# A nanobody against the protein component of ribonuclease P

The starting design is a nanobody that sits with all three CDRs on the protein component of gammaproteobacterial ribonuclease P, covering part of a sheet and an adjoining loop. Every structure and binding outcome here comes from computation, not from measurement.

Target: MPTKNKNNSLVECASLKKKNRLLDKKKFDSVFQSPSKTSDKYFTLLFCKNNKSYSRLGLVISKKKCKLAVNRNKIKRIIRESFRTNKNSLNGYDVVVLNKHTTYNGDSSMLRKSLKNHWQKIQG

Starting nanobody: QVQLVESGGGLVQAGGSLRLSCAASGFPFRFYAMHWYRQAPGKEREWVAAISSSGSSTHYADSVKGRFTISRDNAKNTVYLQMNSLKPEDTAVYYCNVRLTDVNKGTKRYWGQGTQVTVSS

Modelled complex:
Amino acid sequence: MPTKNKNNSLVECASLKKKNRLLDKKKFDSVFQSPSKTSDKYFTLLFCKNNKSYSRLGLVISKKKCKLAVNRNKIKRIIRESFRTNKNSLNGYDVVVLNKHTTYNGDSSMLRKSLKNHWQKIQG
Amino acid sequence: QVQLVESGGGLVQAGGSLRLSCAASGFPFRFYAMHWYRQAPGKEREWVAAISSSGSSTHYADSVKGRFTISRDNAKNTVYLQMNSLKPEDTAVYYCNVRLTDVNKGTKRYWGQGTQVTVSS
Repeated sequence: MPTKNKNNSLVECASLKKKNRLLDKKKFDSVFQSPSKTSDKYFTLLFCKNNKSYSRLGLVISKKKCKLAVNRNKIKRIIRESFRTNKNSLNGYDVVVLNKHTTYNGDSSMLRKSLKNHWQKIQG
Repeated sequence: QVQLVESGGGLVQAGGSLRLSCAASGFPFRFYAMHWYRQAPGKEREWVAAISSSGSSTHYADSVKGRFTISRDNAKNTVYLQMNSLKPEDTAVYYCNVRLTDVNKGTKRYWGQGTQVTVSS
């Protein structure tokens, strides 16, 4: 549990702020650390520990797996909303969410349930 | 299914060069560090080189520094090993390798079938 950053972590839970965004250049780029994976029909999530008292989210929503931008934006919104409501439980982790071709076979309820199960698996 | 397929091995004279390739599939390649190992006849498999997921950081065993260069092309899901100034002691089967950690299945090391490099004197 981070002690000096507890109030900052609570503020960060309330919204997806700039520091909760994992930029591509900061993703898992170490020969000594490879990300852990959890995967189901709809998503693959890659995650690793960070040295922070908060969590970060990155999205890889492939145009090849979904051609229409409106659909990609809908999926991004669903993922960000789910992360935002769960990010306190993910403190200390960087997480990347990848879509699959099958992501678009699920309705919003199925996708949110999938993500919630993944967040729980990351927490352990 | 995770699959690693090495190619580019062959017979080469000492002082020569070879370029090995490893085509990867079945996992999100661009997020994982990749490694080359080699195994000479009658010896244990030894680490040769490593490259970070973006390619920005590389590491080498002392025996190959300055002669071998690891690189990757994330658009092609391929890792390479450029081998220059080859010596007979570089003769081995070369393997590429990735470590994947799954929440339910734990950590597993995946290997290709290997590609033979033979350096004649």

Numbering runs sequentially along each chain, not by an antibody scheme. In CDR1, Pro28, Phe31 and Tyr32 gather around the target's Leu46. In CDR2, serines 52, 53, 54 and 56 hydrogen-bond to Asp29 in the target's loop. CDR3 lies along a target strand, where the backbones of Thr101 and Val103 pair with that of the target's Lys37.

Each mutant is made from, and compared with, the best design so far, called the baseline.

## CDR1 and the face of the sheet

The first mutant is Phe31→Trp/His35→Leu. Phe31 rests on the target's Phe28, Leu46, Val60 and Val96, while His35 grazes target Val31. The prediction classes it as roughly affinity-neutral, and the baseline stays. The nanobody shifts: Leu35 takes over the contact with target Phe28 from position 31, and His59 leaves target Val31. Contacts seem to be traded with little net gain.

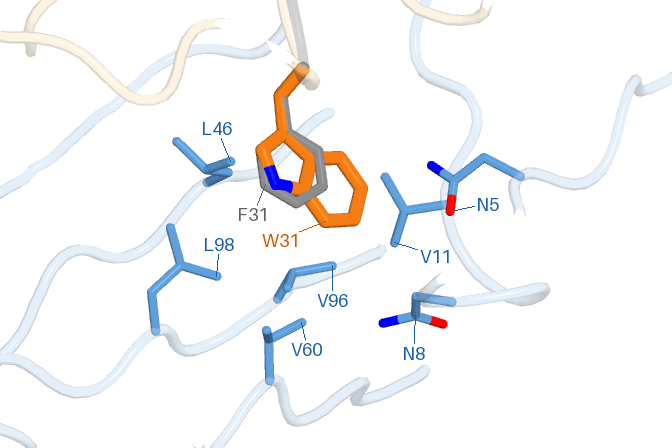
Phe31→Trp near target Leu46, Val60 and Val96, with the old binder laid onto the new pose, the old side chain gray, the new one orange and target residues blue. These views use one predicted model apiece and draw its polar contacts as dashes; a bond that most other predictions lack is treated as absent in the text.

Pro28→Glu/Thr101→Gln replaces a proline lying on target Leu46 and Leu98 and a threonine lying on target Ser36. The modelled interface is more stable, and this becomes the baseline. Glu28 forms a salt bridge with target Lys37, which Asp102 gives up. Gln101 keeps the strand pairing and adds a hydrogen bond to the backbone of target Ser34. Both longer side chains reach new polar partners, and either could account for the gain.

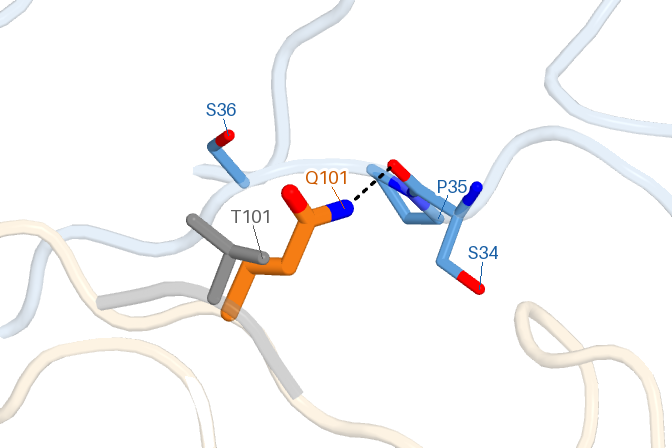
Thr101→Gln beside target Ser34, Pro35 and Ser36.

In Phe31→Trp/Tyr32→Phe/Ser53→Gly, the outgoing phenylalanine touches target Phe28, Leu46 and Val96, the tyrosine touches Ser34 and Pro35, and the serine bonds to Asp29 and the Phe28 backbone. This is a large predicted gain for binding, and all three edits join the baseline. Trp31 extends its reach to target Val60 and Leu98, and the binder's Phe32 settles against target Pro35, Lys37 and Leu46. Gly53 retains a backbone bond to target Asp29, and Glu28 gains a hydrogen bond to target Thr44. Fuller burial of the hydrophobic sheet is a likely reason. Since tryptophan brought no gain alongside Leu35, its value may depend on its neighbours.

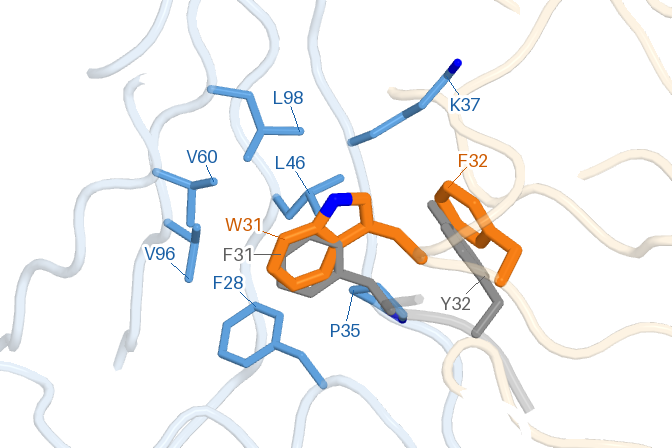
Phe31→Trp/Tyr32→Phe among target Phe28, Pro35, Lys37, Leu46, Val60, Val96 and Leu98.

## The Lys37 strand and its surroundings

His59→Met/Gln101→Asp/Asp102→Tyr alters residues that contact, respectively, the target's Val31 and Phe32, its Ser34 and the following strand, and its Lys37. The mutant is predicted to be strongly affinity-reducing. No reliable pose emerges, so contacts cannot explain the result, although a shorter aspartate could not donate the hydrogen bond that glutamine can.

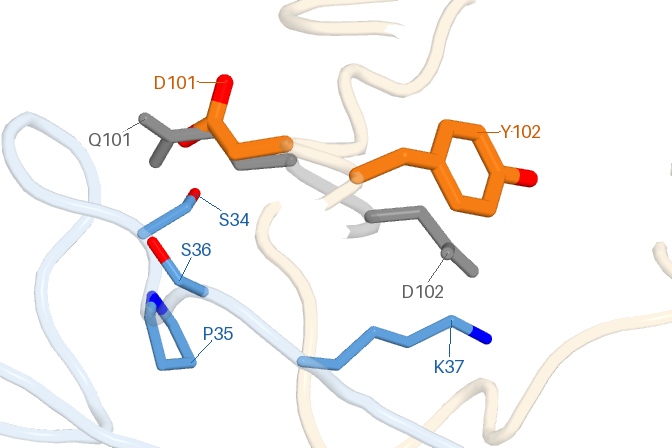
Gln101→Asp/Asp102→Tyr laid onto the earlier design's pose, beside target Ser34 through Lys37.

Ser57→Asn/Asn104→Gln changes a serine that brushes target Val31 and an asparagine hydrogen-bonded to target Lys121. The computed interface is plausibly as stable as before, and neither edit is kept. Asn57 stays peripheral, while Gln104 bonds to target Thr38 instead, apparently an even exchange.

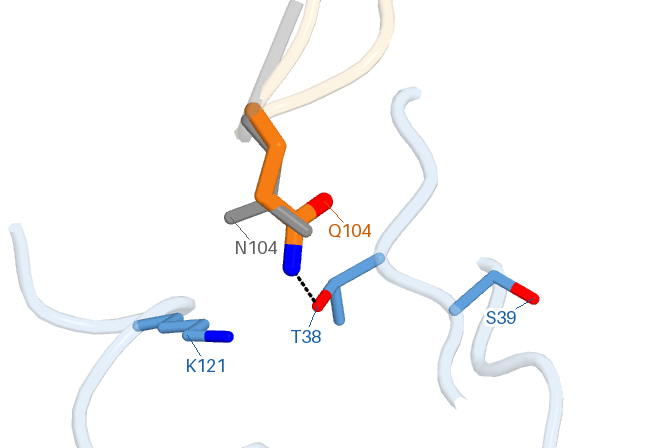
Asn104→Gln near target Thr38, Ser39 and Lys121.

Next is Phe32→Lys/Ile51→Lys/Asp102→Asn. The binder's Phe32 covers target Pro35, Lys37 and Leu46, Ile51 just reaches target Val31, and Asp102 leans on target Lys37. The result is a large predicted loss for binding, with no dependable placement of the nanobody. Lysine is probably a poor substitute for a packed ring, and added positive charge may be unwelcome on so lysine-rich a target.

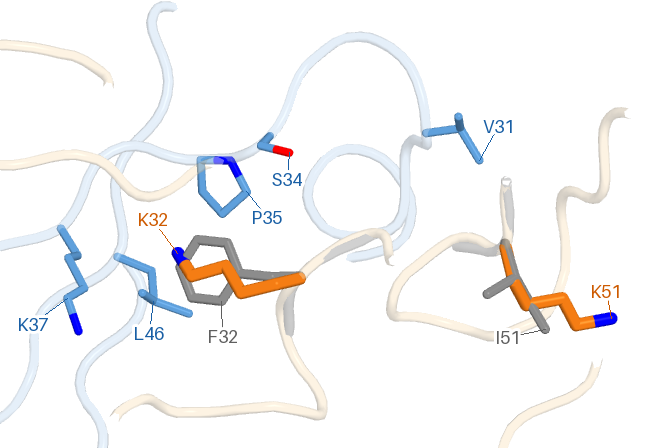
Phe32→Lys/Ile51→Lys laid onto the earlier design's pose, near target Val31, Pro35, Lys37 and Leu46.

## CDR2 and the Asp29 loop

Ser52→Gly/Ser56→Asp/Ser57→Ile replaces two serines bonded to target Asp29 and one at the edge of target Val31. It is modelled as affinity-reducing. Ile57 now packs against that valine, but Gly52 has no hydroxyl to offer, and Asp56 puts a negative charge beside the target's carboxylate. Lost hydrogen bonds and repulsion probably outweigh the extra packing.

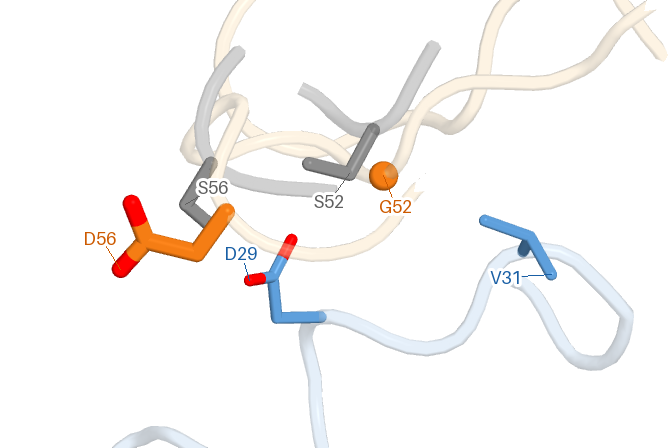
Ser52→Gly/Ser56→Asp beside target Asp29 and Val31.

Ile51→Phe/Asp102→Glu/Asn104→Trp enlarges residues that respectively skim the target's Val31, rest on its Lys37 and bond to its Lys121. The predicted interface is far less stable. Glu102 and Trp104 lie against the same lysines, though position 104 loses its hydrogen bond, and Phe51 makes no lasting contact. The pose shifts, taking Ser52 off target Asp29 and Ala33 off target Val31. Added bulk may be unseating the nanobody from this loop.

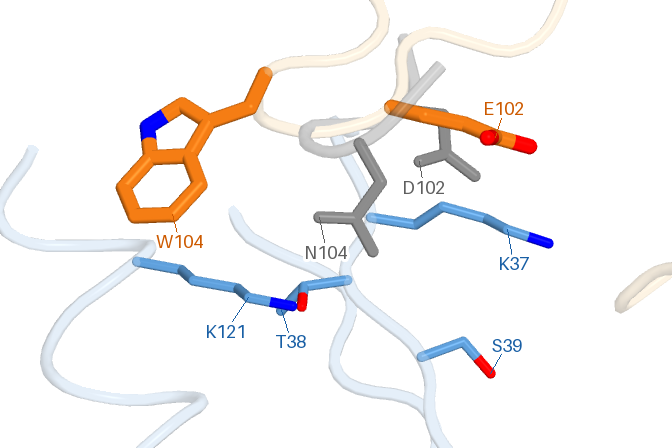
Asp102→Glu/Asn104→Trp near target Lys37, Thr38, Ser39 and Lys121.

In Ala50→Ile/Ser56→Leu, the alanine sits just within reach of target Val31 and the serine bonds to target Asp29. The pair is a large computed loss for binding. Ile50 finds no steady partner, Leu56 cannot hydrogen-bond through its side chain, and both Ala33 and His59 lose their packing on target Val31. The damage may therefore involve both the polar and the hydrophobic grip on the loop.

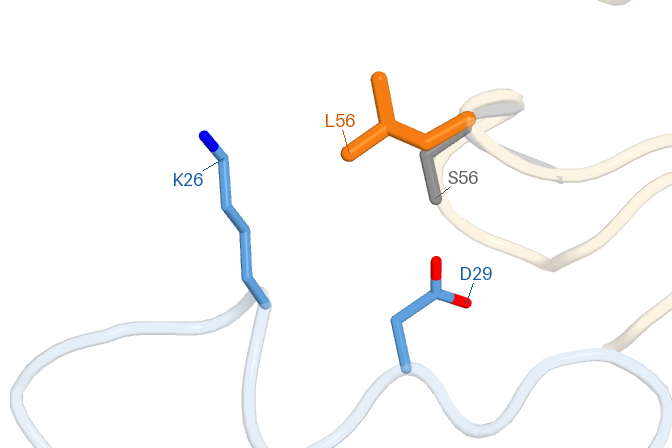
Ser56→Leu near target Lys26 and Asp29, with the old binder laid onto the new pose.

Ser57→Tyr/Asp102→Gln changes the serine bordering target Val31 and the aspartate against target Lys37. The prediction is strongly affinity-reducing. Tyr57 spreads over target Asp29 and Val31, but Ser56 loses its bond to that aspartate. Gln102 hardly meets target Lys37, and Asn104 releases target Lys121. The ring may disturb the serine cluster, or removing an acid near the lysine may be costly.

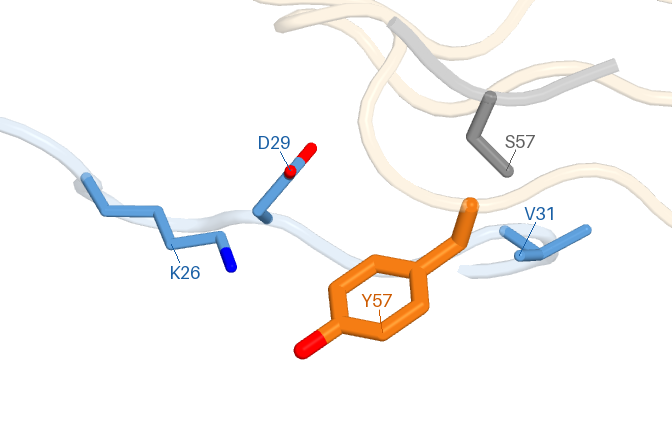
Ser57→Tyr beside target Lys26, Asp29 and Val31.

## The hydrophobic patch and its polar borders

Glu28→Ser/Trp31→Val shortens the glutamate that holds target Lys37 and Thr44 and the tryptophan that covers the patch around target Leu46. The interface is expected to be far less stable. No pose can be trusted, but serine cannot form a salt bridge, and valine is probably too small to span the patch.

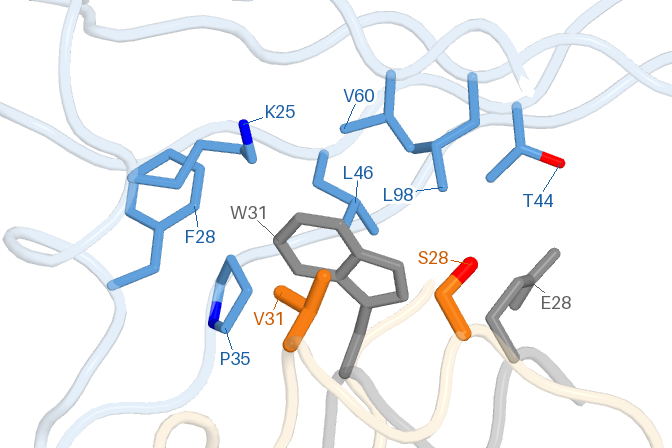
Glu28→Ser/Trp31→Val near target Phe28, Thr44, Leu46, Val60 and Leu98.

Ser54→Thr/Ser56→Thr adds a methyl group to each of two serines bonded to target Asp29. This is a large predicted loss for binding. The hydrogen bonds survive, and Thr54 even adds packing on the aspartate, so the contacts do not explain it. One possibility is that branched side chains strain this turn.

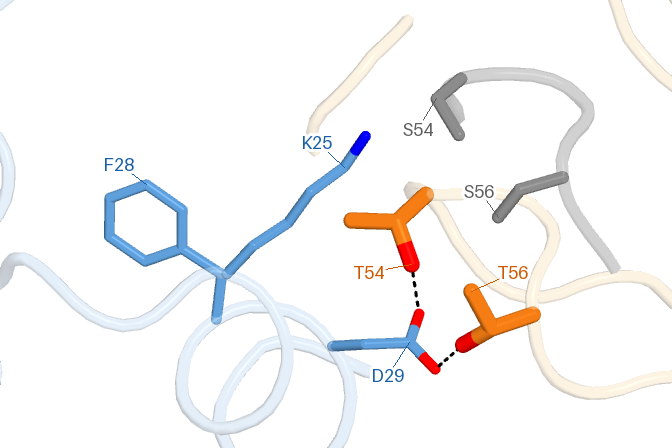
Ser54→Thr/Ser56→Thr beside target Lys25, Phe28 and Asp29.

Trp31→Phe/Gln101→Ser edits the tryptophan on the hydrophobic patch and the glutamine bonded to target Ser34. It is computed to be strongly affinity-reducing. Phe31 reaches only target Leu46 and Val96, and Ser101 keeps the strand pairing but loses the Ser34 bond. Glu28 also loses its bond to target Thr44. Both replacements appear too short, though their effects cannot be separated.

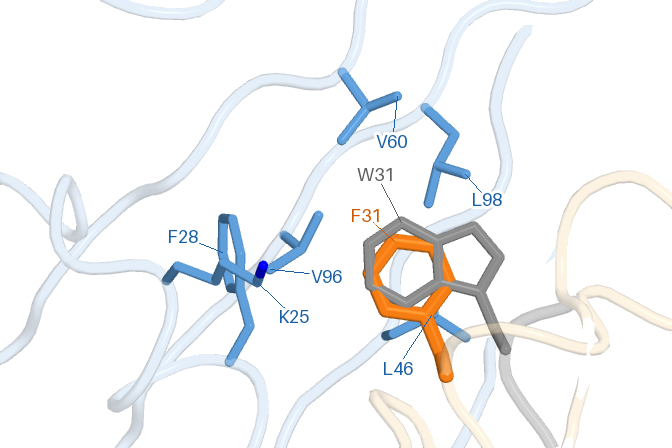
Trp31→Phe among target Phe28, Leu46, Val60, Val96 and Leu98.

In Arg30→Glu/Phe32→Tyr, the arginine only grazes target Val60, while the phenylalanine sits on target Pro35, Lys37 and Leu46. The modelled interface is much less stable. Glu30 engages target Lys25, and Tyr32 bonds to the backbone of target Pro35 but leaves Lys37 and Leu46. Ala33 and His59 come off target Val31, and Gly53 loses its bond to target Asp29. The new polar contacts seem not to repay what is disrupted.

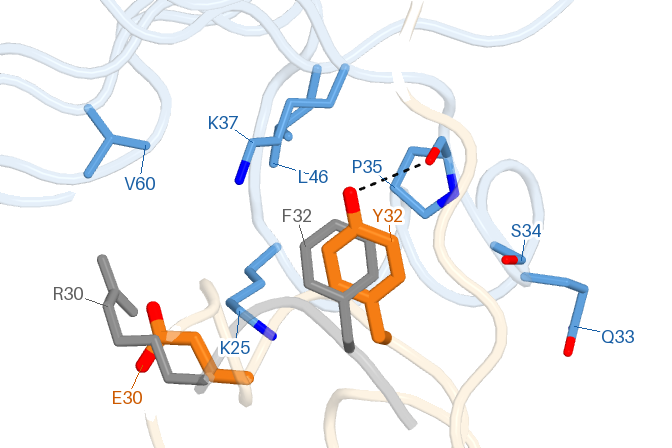
Arg30→Glu/Phe32→Tyr near target Lys25, Ser34, Pro35, Lys37 and Leu46.

Trp31→Phe/Gln101→Asn/Val103→Ala trims the tryptophan over the sheet, the glutamine at target Ser34, and a valine nestled against target Thr38, Phe47 and Lys121. The predicted loss for binding is large. Asn101 preserves the glutamine's contacts, but Phe31 touches only target Leu46 and Leu98. Ala103 keeps its backbone bond while packing on target Phe47 alone. With those hydrogen bonds intact, reduced packing is the likelier cause.

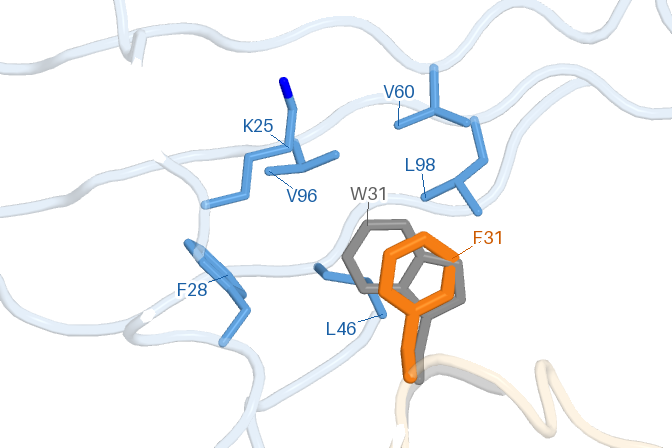
Trp31→Phe with target Lys25, Phe28, Leu46, Val60, Val96 and Leu98.

Phe27→Leu/Ser54→Asp/Gln101→Pro changes a ring at the fringe of target Lys37, a serine bonded to target Asp29, and the glutamine paired with the target strand. The mutant is predicted to be strongly affinity-reducing, and it has no convincing pose. On chemical grounds, Asp54 could repel the target's aspartate, while proline, rigid and lacking an amide hydrogen, could upset the strand pairing.

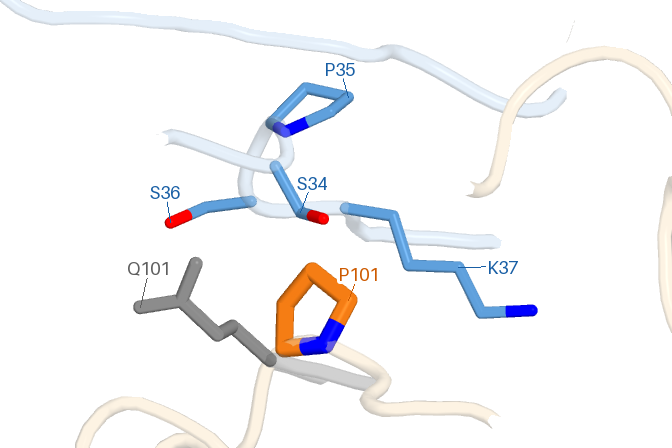
Gln101→Pro laid onto the earlier design's pose, beside target Ser34 through Lys37.

## The whole interface

The best design is the third mutant, which carries Pro28→Glu/Phe31→Trp/Tyr32→Phe/Ser53→Gly/Thr101→Gln relative to the start. It is predicted to bind far better than the starting nanobody, with moderate confidence in the modelled interface.

Final nanobody: QVQLVESGGGLVQAGGSLRLSCAASGFEFRWFAMHWYRQAPGKEREWVAAISGSGSSTHYADSVKGRFTISRDNAKNTVYLQMNSLKPEDTAVYYCNVRLQDVNKGTKRYWGQGTQVTVSS

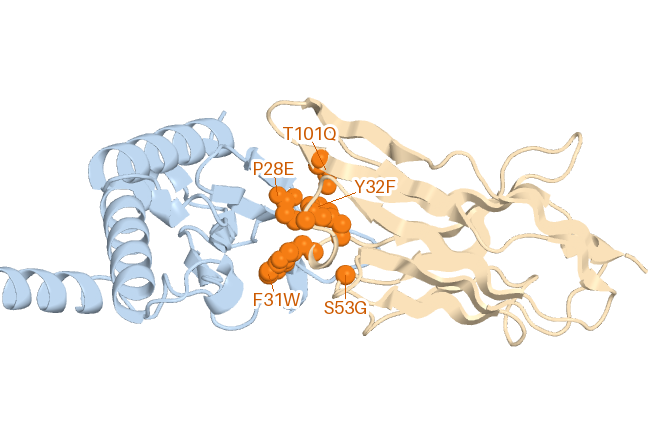
The final complex, with the target pale blue, the binder pale orange and side chains that differ from the start shown as orange spheres.

Every mutant combines edits, so the preferences of individual positions remain inferences. In CDR1, the predictions favor tryptophan at 31 to span the target's Phe28, Leu46, Val60, Val96 and Leu98, phenylalanine at 32 beside it, and glutamate at 28 facing target Lys37 and Thr44. In CDR2, they favor a compact turn around target Asp29, with serines at 52, 54 and 56 and glycine at 53, while Ala33 and His59 hold target Val31. In CDR3, they favor backbone pairing with target Lys37, an amide at 101 that reaches target Ser34, and valine at 103 for packing. Asp102 is safest retained, and positions 57 and 104 tolerate modest polar changes.

The predictions argue against shrinking the hydrophobic side chains, putting a charge or hydroxyl at binder position 32, adding bulk at 50 or 51, introducing proline into the paired strand, and bringing acidic or branched side chains up to the target's Asp29.